# Antibody substitutions against an XRE family transcriptional regulator

The target was an XRE family transcriptional regulator from Opitutaceae.

Target sequence: MPIKKADLRREKICQEVIRLLQEEREQRALSMSEVAWRAGLSQQMVSYVERGLRMPTLDTLLRMADALEINLRKIIRKAEAAADQISVNETTNDS

Starting antibody Fv, with each chain numbered sequentially: VH: EVKLLESGPGLVQPSQTLSLTCTVSGFSSSIRSVSWVRQPPGKGLEWIAAIFGKDIERYNSALKSRLSINRDTSKSQVFLKMNSLQTEDTAIYFCTRDDLEEQVEYWGPGTMVTVSS VL: DIQMTQSPPSLSASLGDKVTITCQASQDISKSLAWYQQKPGKAPRQLIRYASSLVLGTPSRFSGSGSGRDFSFSISNVASEDIASYYCLQTSSEPTFGAGTKLEIK

Modelled complex:
């Protein structure tokens, strides 16, 4: 099936959430192993999520955000804003 | 100004349960992670437990069966319990907090716990 | 569990010396290692995090290096206020401290 604009938006939000969580981890100078240990995830799971090899469940995202001591709601809000800006730019370019 | 202060019983008898409180003050945001580290007299440092955001609990694997950690966010307090005390548990007990955003680690002054008949 | 082997257990230095303390991890911990200073009767103070990053307020004569399993901590131009015990801490998983190094000034 062709990708619809709504499906693309949701995919961009998911990708941006992951990117933002990785950015937060790096800013806090935490290794993937440390986040995994705090979150009760395997290091492999954290690595696969960050590298885009596994789409995380909501539970996995919550565990990662809790390990980083950040509010997942704020991350999702930022990801939505980024995805909406991209959609606006793509619509403008097409017209 | 961020401050951590440990409080505890000082002297306890073997086989009893230790109860320690870490009171955290000076934060503008909700309480985050707190860890406990102990140091027997004249010896090195030993990490023993932590509570992270959303009440994730972690324990030193050698001590886990005797430990529990919890917190009261409304009072900005973290509690550590250790049951079945032995003389080897005699130590200074520190609470500490790593502020991941500011990359600053805060320590309380420690509280001495002596386990003796 | 990850064991940390810290060397030497004690050392004696003259003012102005450079001293080096090492920690070896039993497995790869990337850069998940910190260095602490503890003066007698005081709580520990973190000097270095992430193997080499000086914590705000740490004098530049302190340095750290290493990755993987082998880590070094150095004090150049040792001063009398550096009399303390020094500990490494790995945080890749369940945190473990090295046994410590007591620094004395001759």
């Amino acid at each position: 099936m062709p990708i619809k604009k709504a499906d693309l938006r949701r995919e961009k939000i998911c990708q941006e959430v992951i990117r933002l969580l990785q950015e937060e981890r790096e800013q806090r100078a935490l290794s993937m192993s440390e986040v995994a240990w705090r979150a009760g995830l395997s290091q492999q799971m954290v690595s696969y999520v960050e590298r885009g090899l596994r789409m995380p469940t909501l539970d996995t995202l919550l565990r990662m955000a809790d390990a980083l001591e950040i509010n997942l709601r704020k991350i999702i809000r930022k990801a939505e804003a980024a995805a909406d800006q991209i959609s606006v730019n793509e619509t403008t370019n097409d017209s | 100004e961020v401050k951590l202060l440990e409080s505890g019983p000082g002297l306890v008898q073997p086989s009893q349960t230790l109860s320690l409180t870490c009171t955290v003050s000076g934060f503008s945001s909700s309480i985050r992670s707190v860890s406990w580290v102990r140091q027997p007299p004249g010896k090195g440092l030993e990490w023993i437990a932590a509570i992270f955001g959303k009440d994730i609990e972690r324990y030193n694997s050698a001590l886990k069966s005797r430990l529990s950690i919890n917190r009261d966010t409304s009072k900005s307090q973290v509690f550590l319990k250790m049951n079945s005390l032995q003389t080897e548990d005699t130590a200074i007990y520190f609470c500490t907090r790593d502020d991941l955003e500011e990359q600053v680690e805060y320590w309380g002054p420690g509280t001495m716990v002596t386990v003796s008949s | 569990d990850i064991q940390m082997t810290q060397s030497p257990p004690s050392l004696s230095a003259s003012l102005g010396d450079k001293v080096t303390i090492t920690c070896q991890a039993s497995q790869d911990i990337s850069k998940s290692l910190a260095w602490y200073q503890q003066k007698p009767g005081k709580a520990p103070r973190q000097l270095i995090r992430y193997a080499s990053s000086l914590v705000l307020g740490t004098p530049s004569r302190f340095s750290g290096s290493g990755s993987g399993r082998d880590f070094s901590f150095s004090i150049s131009n040792v001063a009398s206020e550096d009399i303390a015990s020094y500990y490494c801490l790995q945080t890749s998983s369940e945190p473990t401290f090295g046994a410590g190094t007591k620094l004395e000034i001759k």

All structures and binding outcomes here were computational predictions, and none was measured.

## CDR-H2 and CDR-L3 around the target's Asp66 and Trp37

The first mutant changed H:isoleucine 56 to tyrosine (H: and L: mark the heavy and light chains; unprefixed residues belong to the target). This CDR-H2 isoleucine lay against Asp66. Predicted affinity was about the same, so the starting design remained the running best. The tyrosine touched Arg63 and Asp66 and hydrogen-bonded to the latter, but H:Lys54 lost its hold on Asp66, which may have cancelled the gain.

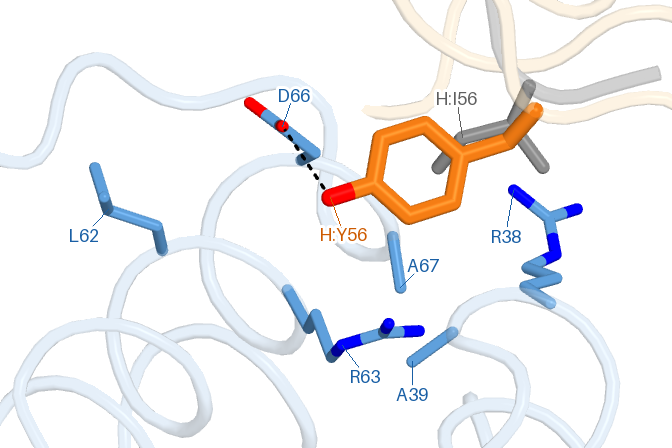
H:isoleucine 56 to tyrosine near Arg63 and Asp66, with the old side chain in gray, the new one in orange and target residues in blue. Each close-up shows one of several predicted models, with close polar atoms joined by dashes; some don't hold up in repeat predictions, and the text doesn't count them.

Two CDR-L3 substitutions came next, L:threonine 91 to lysine and L:serine 93 to phenylalanine. The threonine had hydrogen-bonded to Glu34, and the serine had rested on Trp37. Computed binding held level, and neither was kept. The lysine formed a salt bridge with Glu34 but also approached the like-charged Arg38, while the phenylalanine only grazed Trp37. L:Ser92 lost its backbone hydrogen bond to Glu34, and L:Glu94 left Trp37. Gains and losses plausibly balanced.

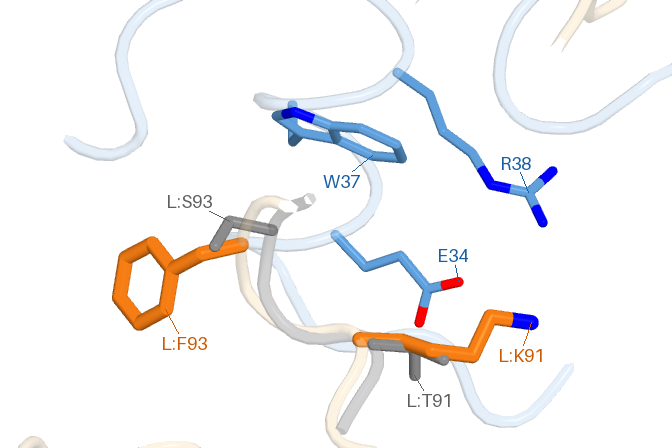
L:threonine 91 to lysine and L:serine 93 to phenylalanine, with Glu34, Trp37 and Arg38.

In the same loop, changing L:glutamate 94 to methionine replaced a charged residue that leaned on Trp37. The substitution was predicted to leave the complex about as stable and was not retained. Methionine met the same ring, suggesting that the contact did not depend on charge.

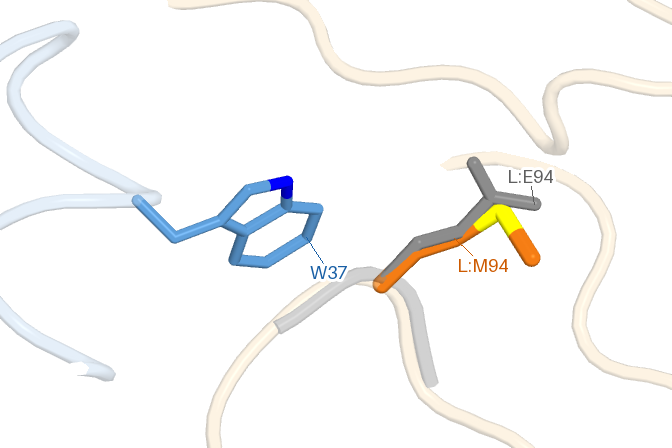
L:glutamate 94 to methionine beside Trp37.

Back in CDR-H2, H:phenylalanine 52 to arginine replaced a ring lying against both Trp37 and Arg38. Computed binding went down, and the phenylalanine stayed. The arginine lost Trp37 and brought its positive charge close to Arg38, while the backbone bond between L:Ser92 and Glu34 disappeared. Trading aromatic packing for charge repulsion was the likely cost.

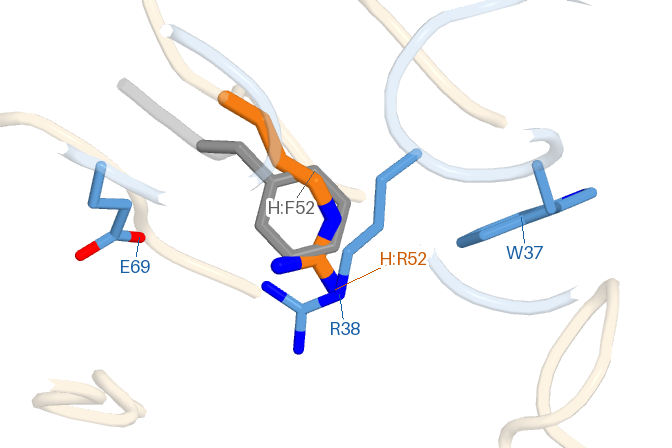
H:phenylalanine 52 to arginine, with Trp37, Arg38 and Glu69.

## CDR-H3 beside the target's Arg28 and Leu30

The substitution of H:leucine 100 to isoleucine altered a CDR-H3 side chain nestled among Arg28, Leu30 and Glu69. Predicted affinity was lower. Isoleucine kept only Arg28, although the backbone of H:Gly53 gained a hydrogen bond to Glu69. Isoleucine is as large as leucine but branches nearer the backbone, so shape probably mattered here.

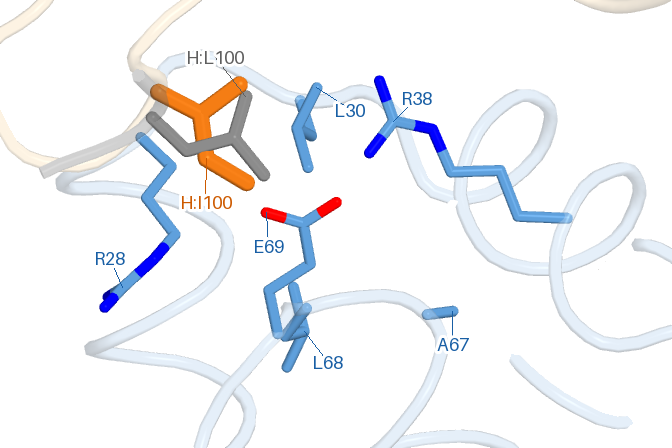
H:leucine 100 to isoleucine among Arg28, Leu30 and Glu69.

Another mutant changed H:leucine 100 to glutamine, placing a polar group where leucine had met those same residues. This was predicted to destabilize the complex, so leucine remained. Glutamine also held Arg28 while losing Leu30 and Glu69. Together, the two mutants suggested that leucine's forked, nonpolar tip spanned this site in a way that neither replacement could.

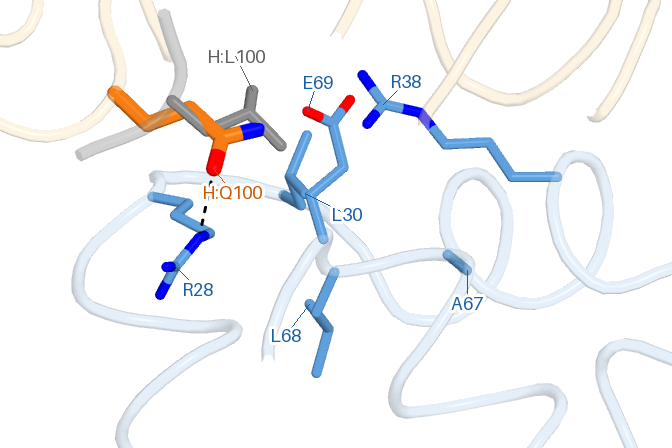
H:leucine 100 to glutamine among Arg28, Leu30 and Glu69.

## The target's Ser31 and Glu69 regions

In CDR-L1, L:serine 30 to glutamate lengthened a residue that had no consistent contact with the target. Computed binding went up, and this mutant became the running best. The glutamate lay against Ser31 and hydrogen-bonded to Ser33, where a target loop runs into a helix. Its extra length probably brought an idle position within reach of these polar groups.

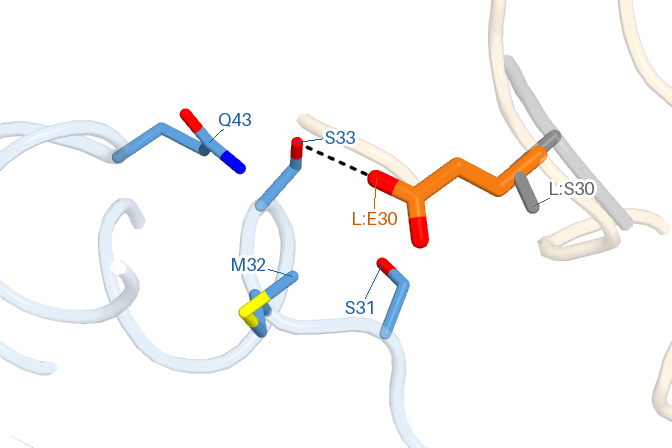
L:serine 30 to glutamate near Ser31, Met32 and Ser33.

The next mutant combined H:glycine 53 to histidine in CDR-H2 with H:glutamate 101 to lysine in CDR-H3. The glycine had only skimmed Asp66 and Glu69. The glutamate, salt-bridged to Arg28 in the starting design, made only marginal contact with it in the running best. Predicted affinity was higher, and both substitutions were carried forward. Histidine settled against Asp66 and Glu69, while lysine remained on the fringe of Arg28. The added packing offered a plausible explanation, but the effects of the two substitutions could not be separated.

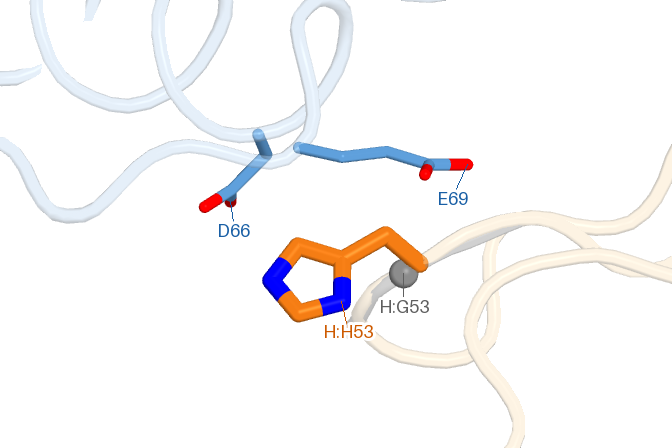
H:glycine 53 to histidine beside Asp66 and Glu69.

Changing L:glutamate 30 to tyrosine replaced the side chain that touched Ser31 and hydrogen-bonded to Ser33. Computed binding scarcely moved, and glutamate was retained. Tyrosine merely brushed Ser31, but nearby L:Ser32 gained packing and a hydrogen bond with Glu34, perhaps in compensation. A negative charge therefore did not appear essential at this position.

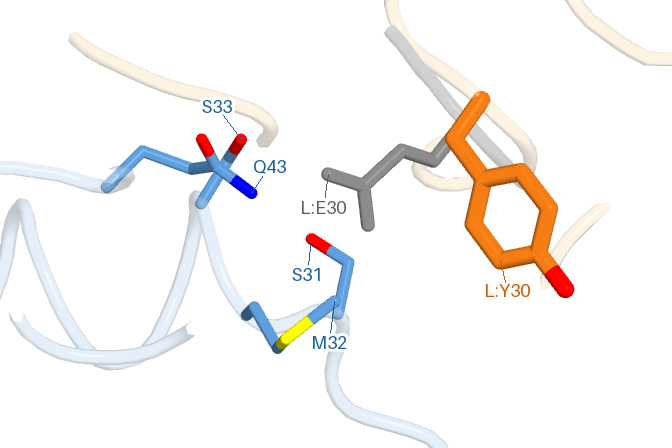
L:glutamate 30 to tyrosine near Ser31, Met32 and Ser33.

In CDR-L3, L:serine 92 to tyrosine enlarged a residue that by then had only faint contact with Ser33, Glu34 and Trp37. Predicted affinity was far lower, and the mutant was discarded. The tyrosine lay against Ser33, bonded to it through the backbone and hydrogen-bonded to Gln43. However, L:Glu30 lost Ser31 and Ser33, and L:Tyr50 lost Leu30. The bulky ring probably displaced its neighbours, showing how a residue's new contacts can come at the expense of the wider interface.

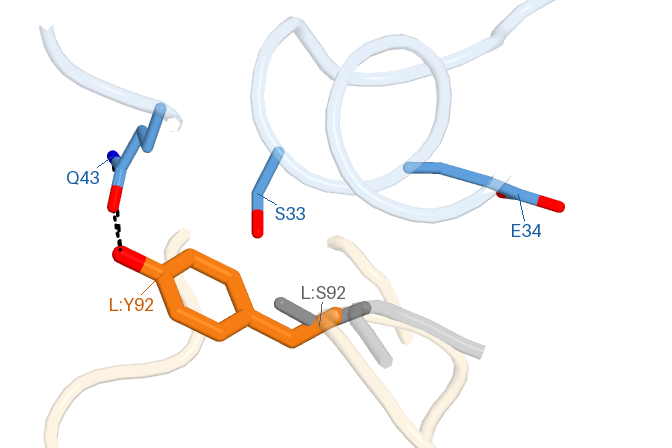
L:serine 92 to tyrosine, with Ser33, Glu34 and Gln43.

## CDR-H1, CDR-H2 and their neighbours across the target's helices

The substitution of H:isoleucine 56 to tyrosine was then made in the current running best, where the isoleucine only grazed Arg38. It was predicted to stabilize the complex and was carried forward. Tyrosine touched Ala39 and Asp66 and hydrogen-bonded to Asp66, while L:Glu30 gained a hydrogen bond to Ser31. Unlike in the first mutant, H:Lys54 kept its contact with Asp66. That may explain why the same substitution fared differently in a different background.

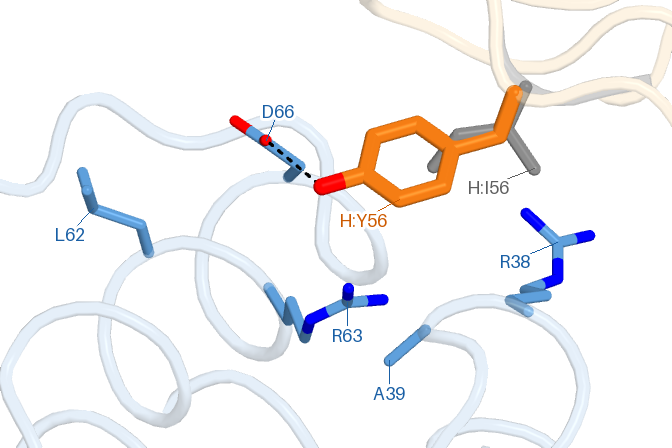
H:isoleucine 56 to tyrosine, with Arg38, Ala39 and Asp66.

In CDR-H1, H:arginine 32 to glycine removed a side chain that rested on Glu69 and hydrogen-bonded to its backbone. Predicted affinity was essentially unchanged, and arginine stayed. Glycine made no lasting contact, and L:Glu30 exchanged its hydrogen bonds with Ser31 and Met32 for one to the Ser33 backbone. The arginine's contacts apparently contributed little on balance.

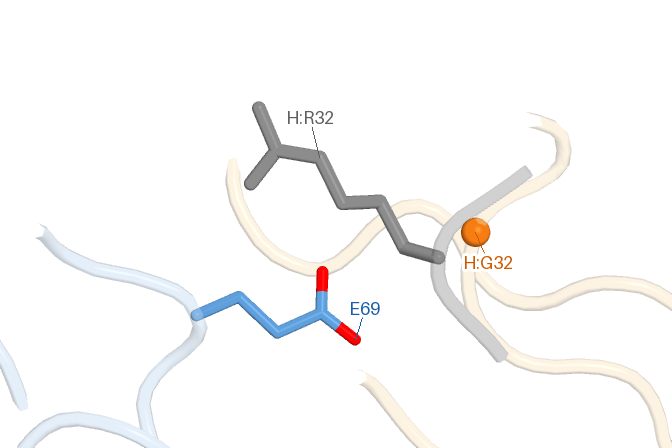
H:arginine 32 to glycine beside Glu69.

With H:tyrosine 56 to arginine, a positive side chain replaced the ring that touched Ala39 and bonded to Asp66. Computed binding went down, so tyrosine was kept. Arginine retained Ala39 but lost Asp66 and sat near the like-charged Arg63. Elsewhere, H:Leu100 gained Leu68, and L:Glu30 lost its bond to the Met32 backbone. Although an aspartate might seem to invite an arginine, repulsion from Arg63 probably made this a poor place for one.

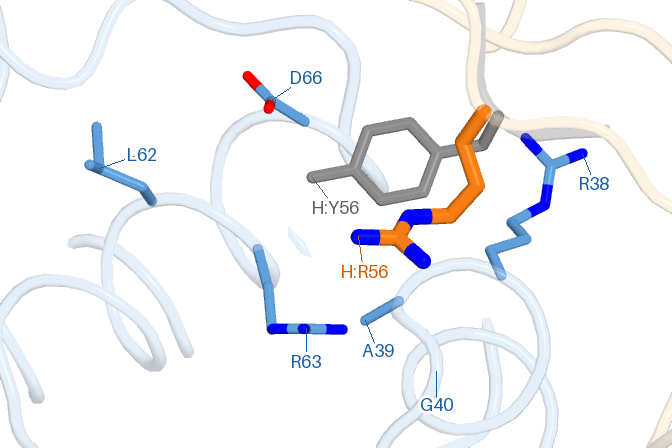
H:tyrosine 56 to arginine, with Ala39, Arg63 and Asp66.

Two starting residues were restored together by H:histidine 53 to glycine and L:glutamate 30 to serine. The histidine had lain against Glu69, and the glutamate had hydrogen-bonded to Ser31 and the Met32 backbone. The pair was predicted to destabilize the complex and was not adopted. Neither small residue held a steady contact. H:Leu100 also lost Arg38 and L:Tyr50 lost Leu30, although L:Glu94 regained Trp37. The result was consistent with a need for reach at these positions, without showing which mattered more.

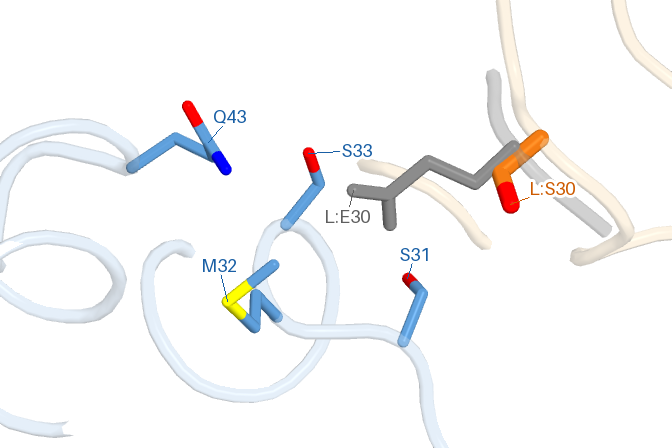
L:glutamate 30 to serine near Ser31, Met32 and Ser33.

Another mutant paired H:arginine 32 to aspartate with H:phenylalanine 52 to tyrosine. The arginine had engaged Glu69, and the phenylalanine had covered Trp37 and Arg38. Computed binding stayed about level, leaving the running best in place. Aspartate hardly reached Glu69, while tyrosine preserved the ring's packing and added a hydrogen bond to Trp37. L:Glu30 lost its bonds to Ser31 and Met32, and L:Glu94 replaced L:Ser93 against Trp37. A ring of similar size seemed acceptable, at least in this combination.

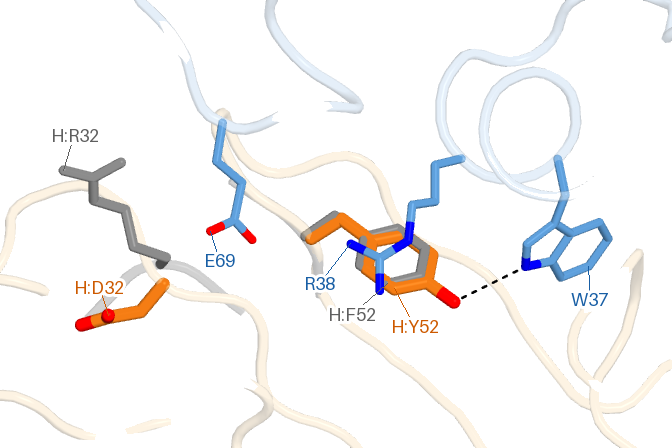
H:arginine 32 to aspartate and H:phenylalanine 52 to tyrosine, with Trp37, Arg38 and Glu69.

Next, H:phenylalanine 52 to tryptophan was combined with H:lysine 101 to glutamine. The phenylalanine had contacted Trp37 and Arg38, whereas the lysine had only brushed Arg28. Predicted affinity was lower, and both were set aside. The new residues had much the same contacts as the old, although L:Glu30 lost its bond to the Met32 backbone. These small differences did not clearly explain the decline.

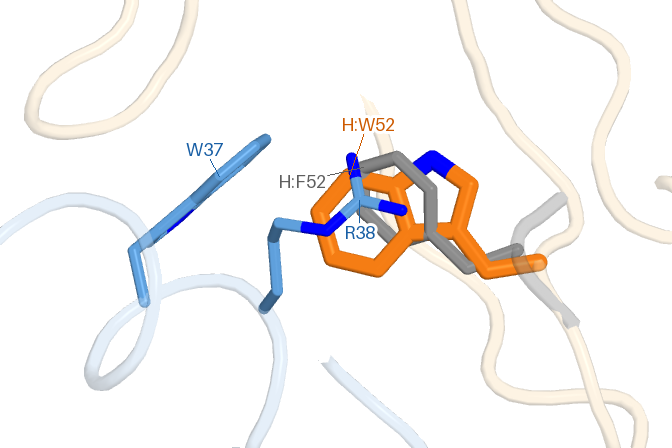
H:phenylalanine 52 to tryptophan beside Trp37 and Arg38.

The substitution of H:phenylalanine 52 to tryptophan, at the same Trp37 and Arg38 site, was also paired with H:aspartate 98 to glycine, at a CDR-H3 position with no consistent target contact. Computed binding went down, and neither was kept. Tryptophan preserved the packing, and glycine stayed clear of the target. H:Leu100 even gained Leu68, and L:Arg49 bonded to the Arg28 backbone, so the contacts did not account for the loss. The larger ring, shared by both tryptophan mutants, may have fitted poorly, but it was never tested alone.

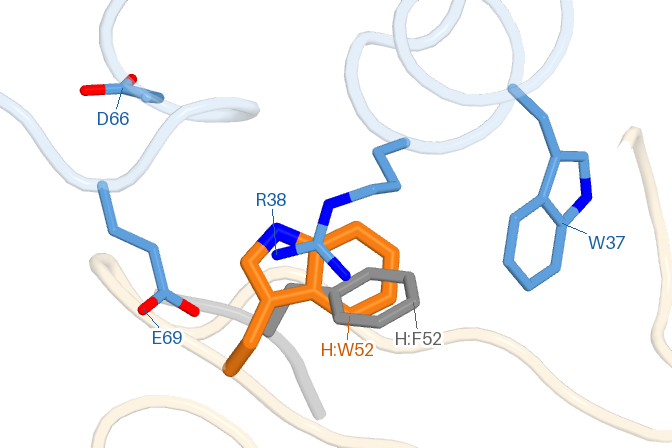
H:phenylalanine 52 to tryptophan, with Trp37, Arg38, Asp66 and Glu69.

## The interface as a whole

The best design overall carried L:serine 30 to glutamate, H:glycine 53 to histidine, H:glutamate 101 to lysine and H:isoleucine 56 to tyrosine. Its predicted affinity was far higher than that of the starting design, and its interface was modelled with confidence.

Final sequence: VH: EVKLLESGPGLVQPSQTLSLTCTVSGFSSSIRSVSWVRQPPGKGLEWIAAIFHKDYERYNSALKSRLSINRDTSKSQVFLKMNSLQTEDTAIYFCTRDDLKEQVEYWGPGTMVTVSS VL: DIQMTQSPPSLSASLGDKVTITCQASQDIEKSLAWYQQKPGKAPRQLIRYASSLVLGTPSRFSGSGSGRDFSFSISNVASEDIASYYCLQTSSEPTFGAGTKLEIK

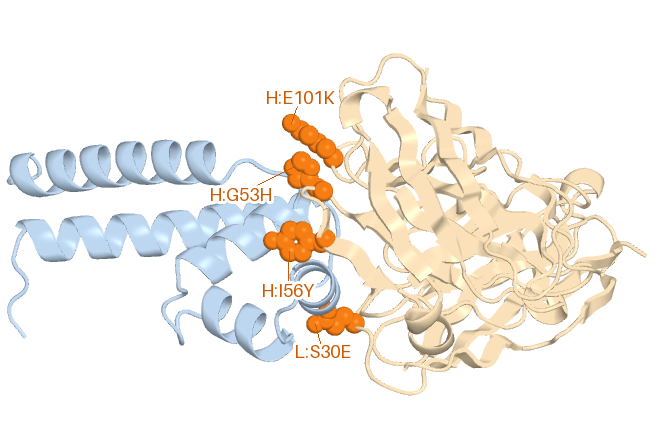
The final complex, with the target in pale blue, the antibody in pale orange and the side chains that differ from the start as orange spheres.

The predictions favored a binder that surrounded the target's Trp37 and Arg38, using H:Phe52, H:Trp47, H:Arg58, L:Ser93 and L:Pro95. H:52 suited an uncharged ring the size of phenylalanine or perhaps tyrosine. H:100 suited leucine, which spanned Arg28, Leu30, Arg38 and Glu69.

On one flank, they favored tyrosine at H:56, bonded to Asp66 with H:Lys54 alongside, and histidine at H:53 against Glu69, although the histidine's benefit was never isolated. On the other, they favored a longer residue at L:30, with glutamate and tyrosine about equal, and a small one at L:92. H:32 and L:94 tolerated the replacements tried.

The predictions argued against arginine at H:52 or H:56, close to the target's own arginines, and against isoleucine or glutamine at H:100. More tentatively, they disfavored tryptophan at H:52. Above all, they disfavored the bulk of tyrosine at L:92, where new contacts came at the cost of those around Leu30, Ser31 and Ser33.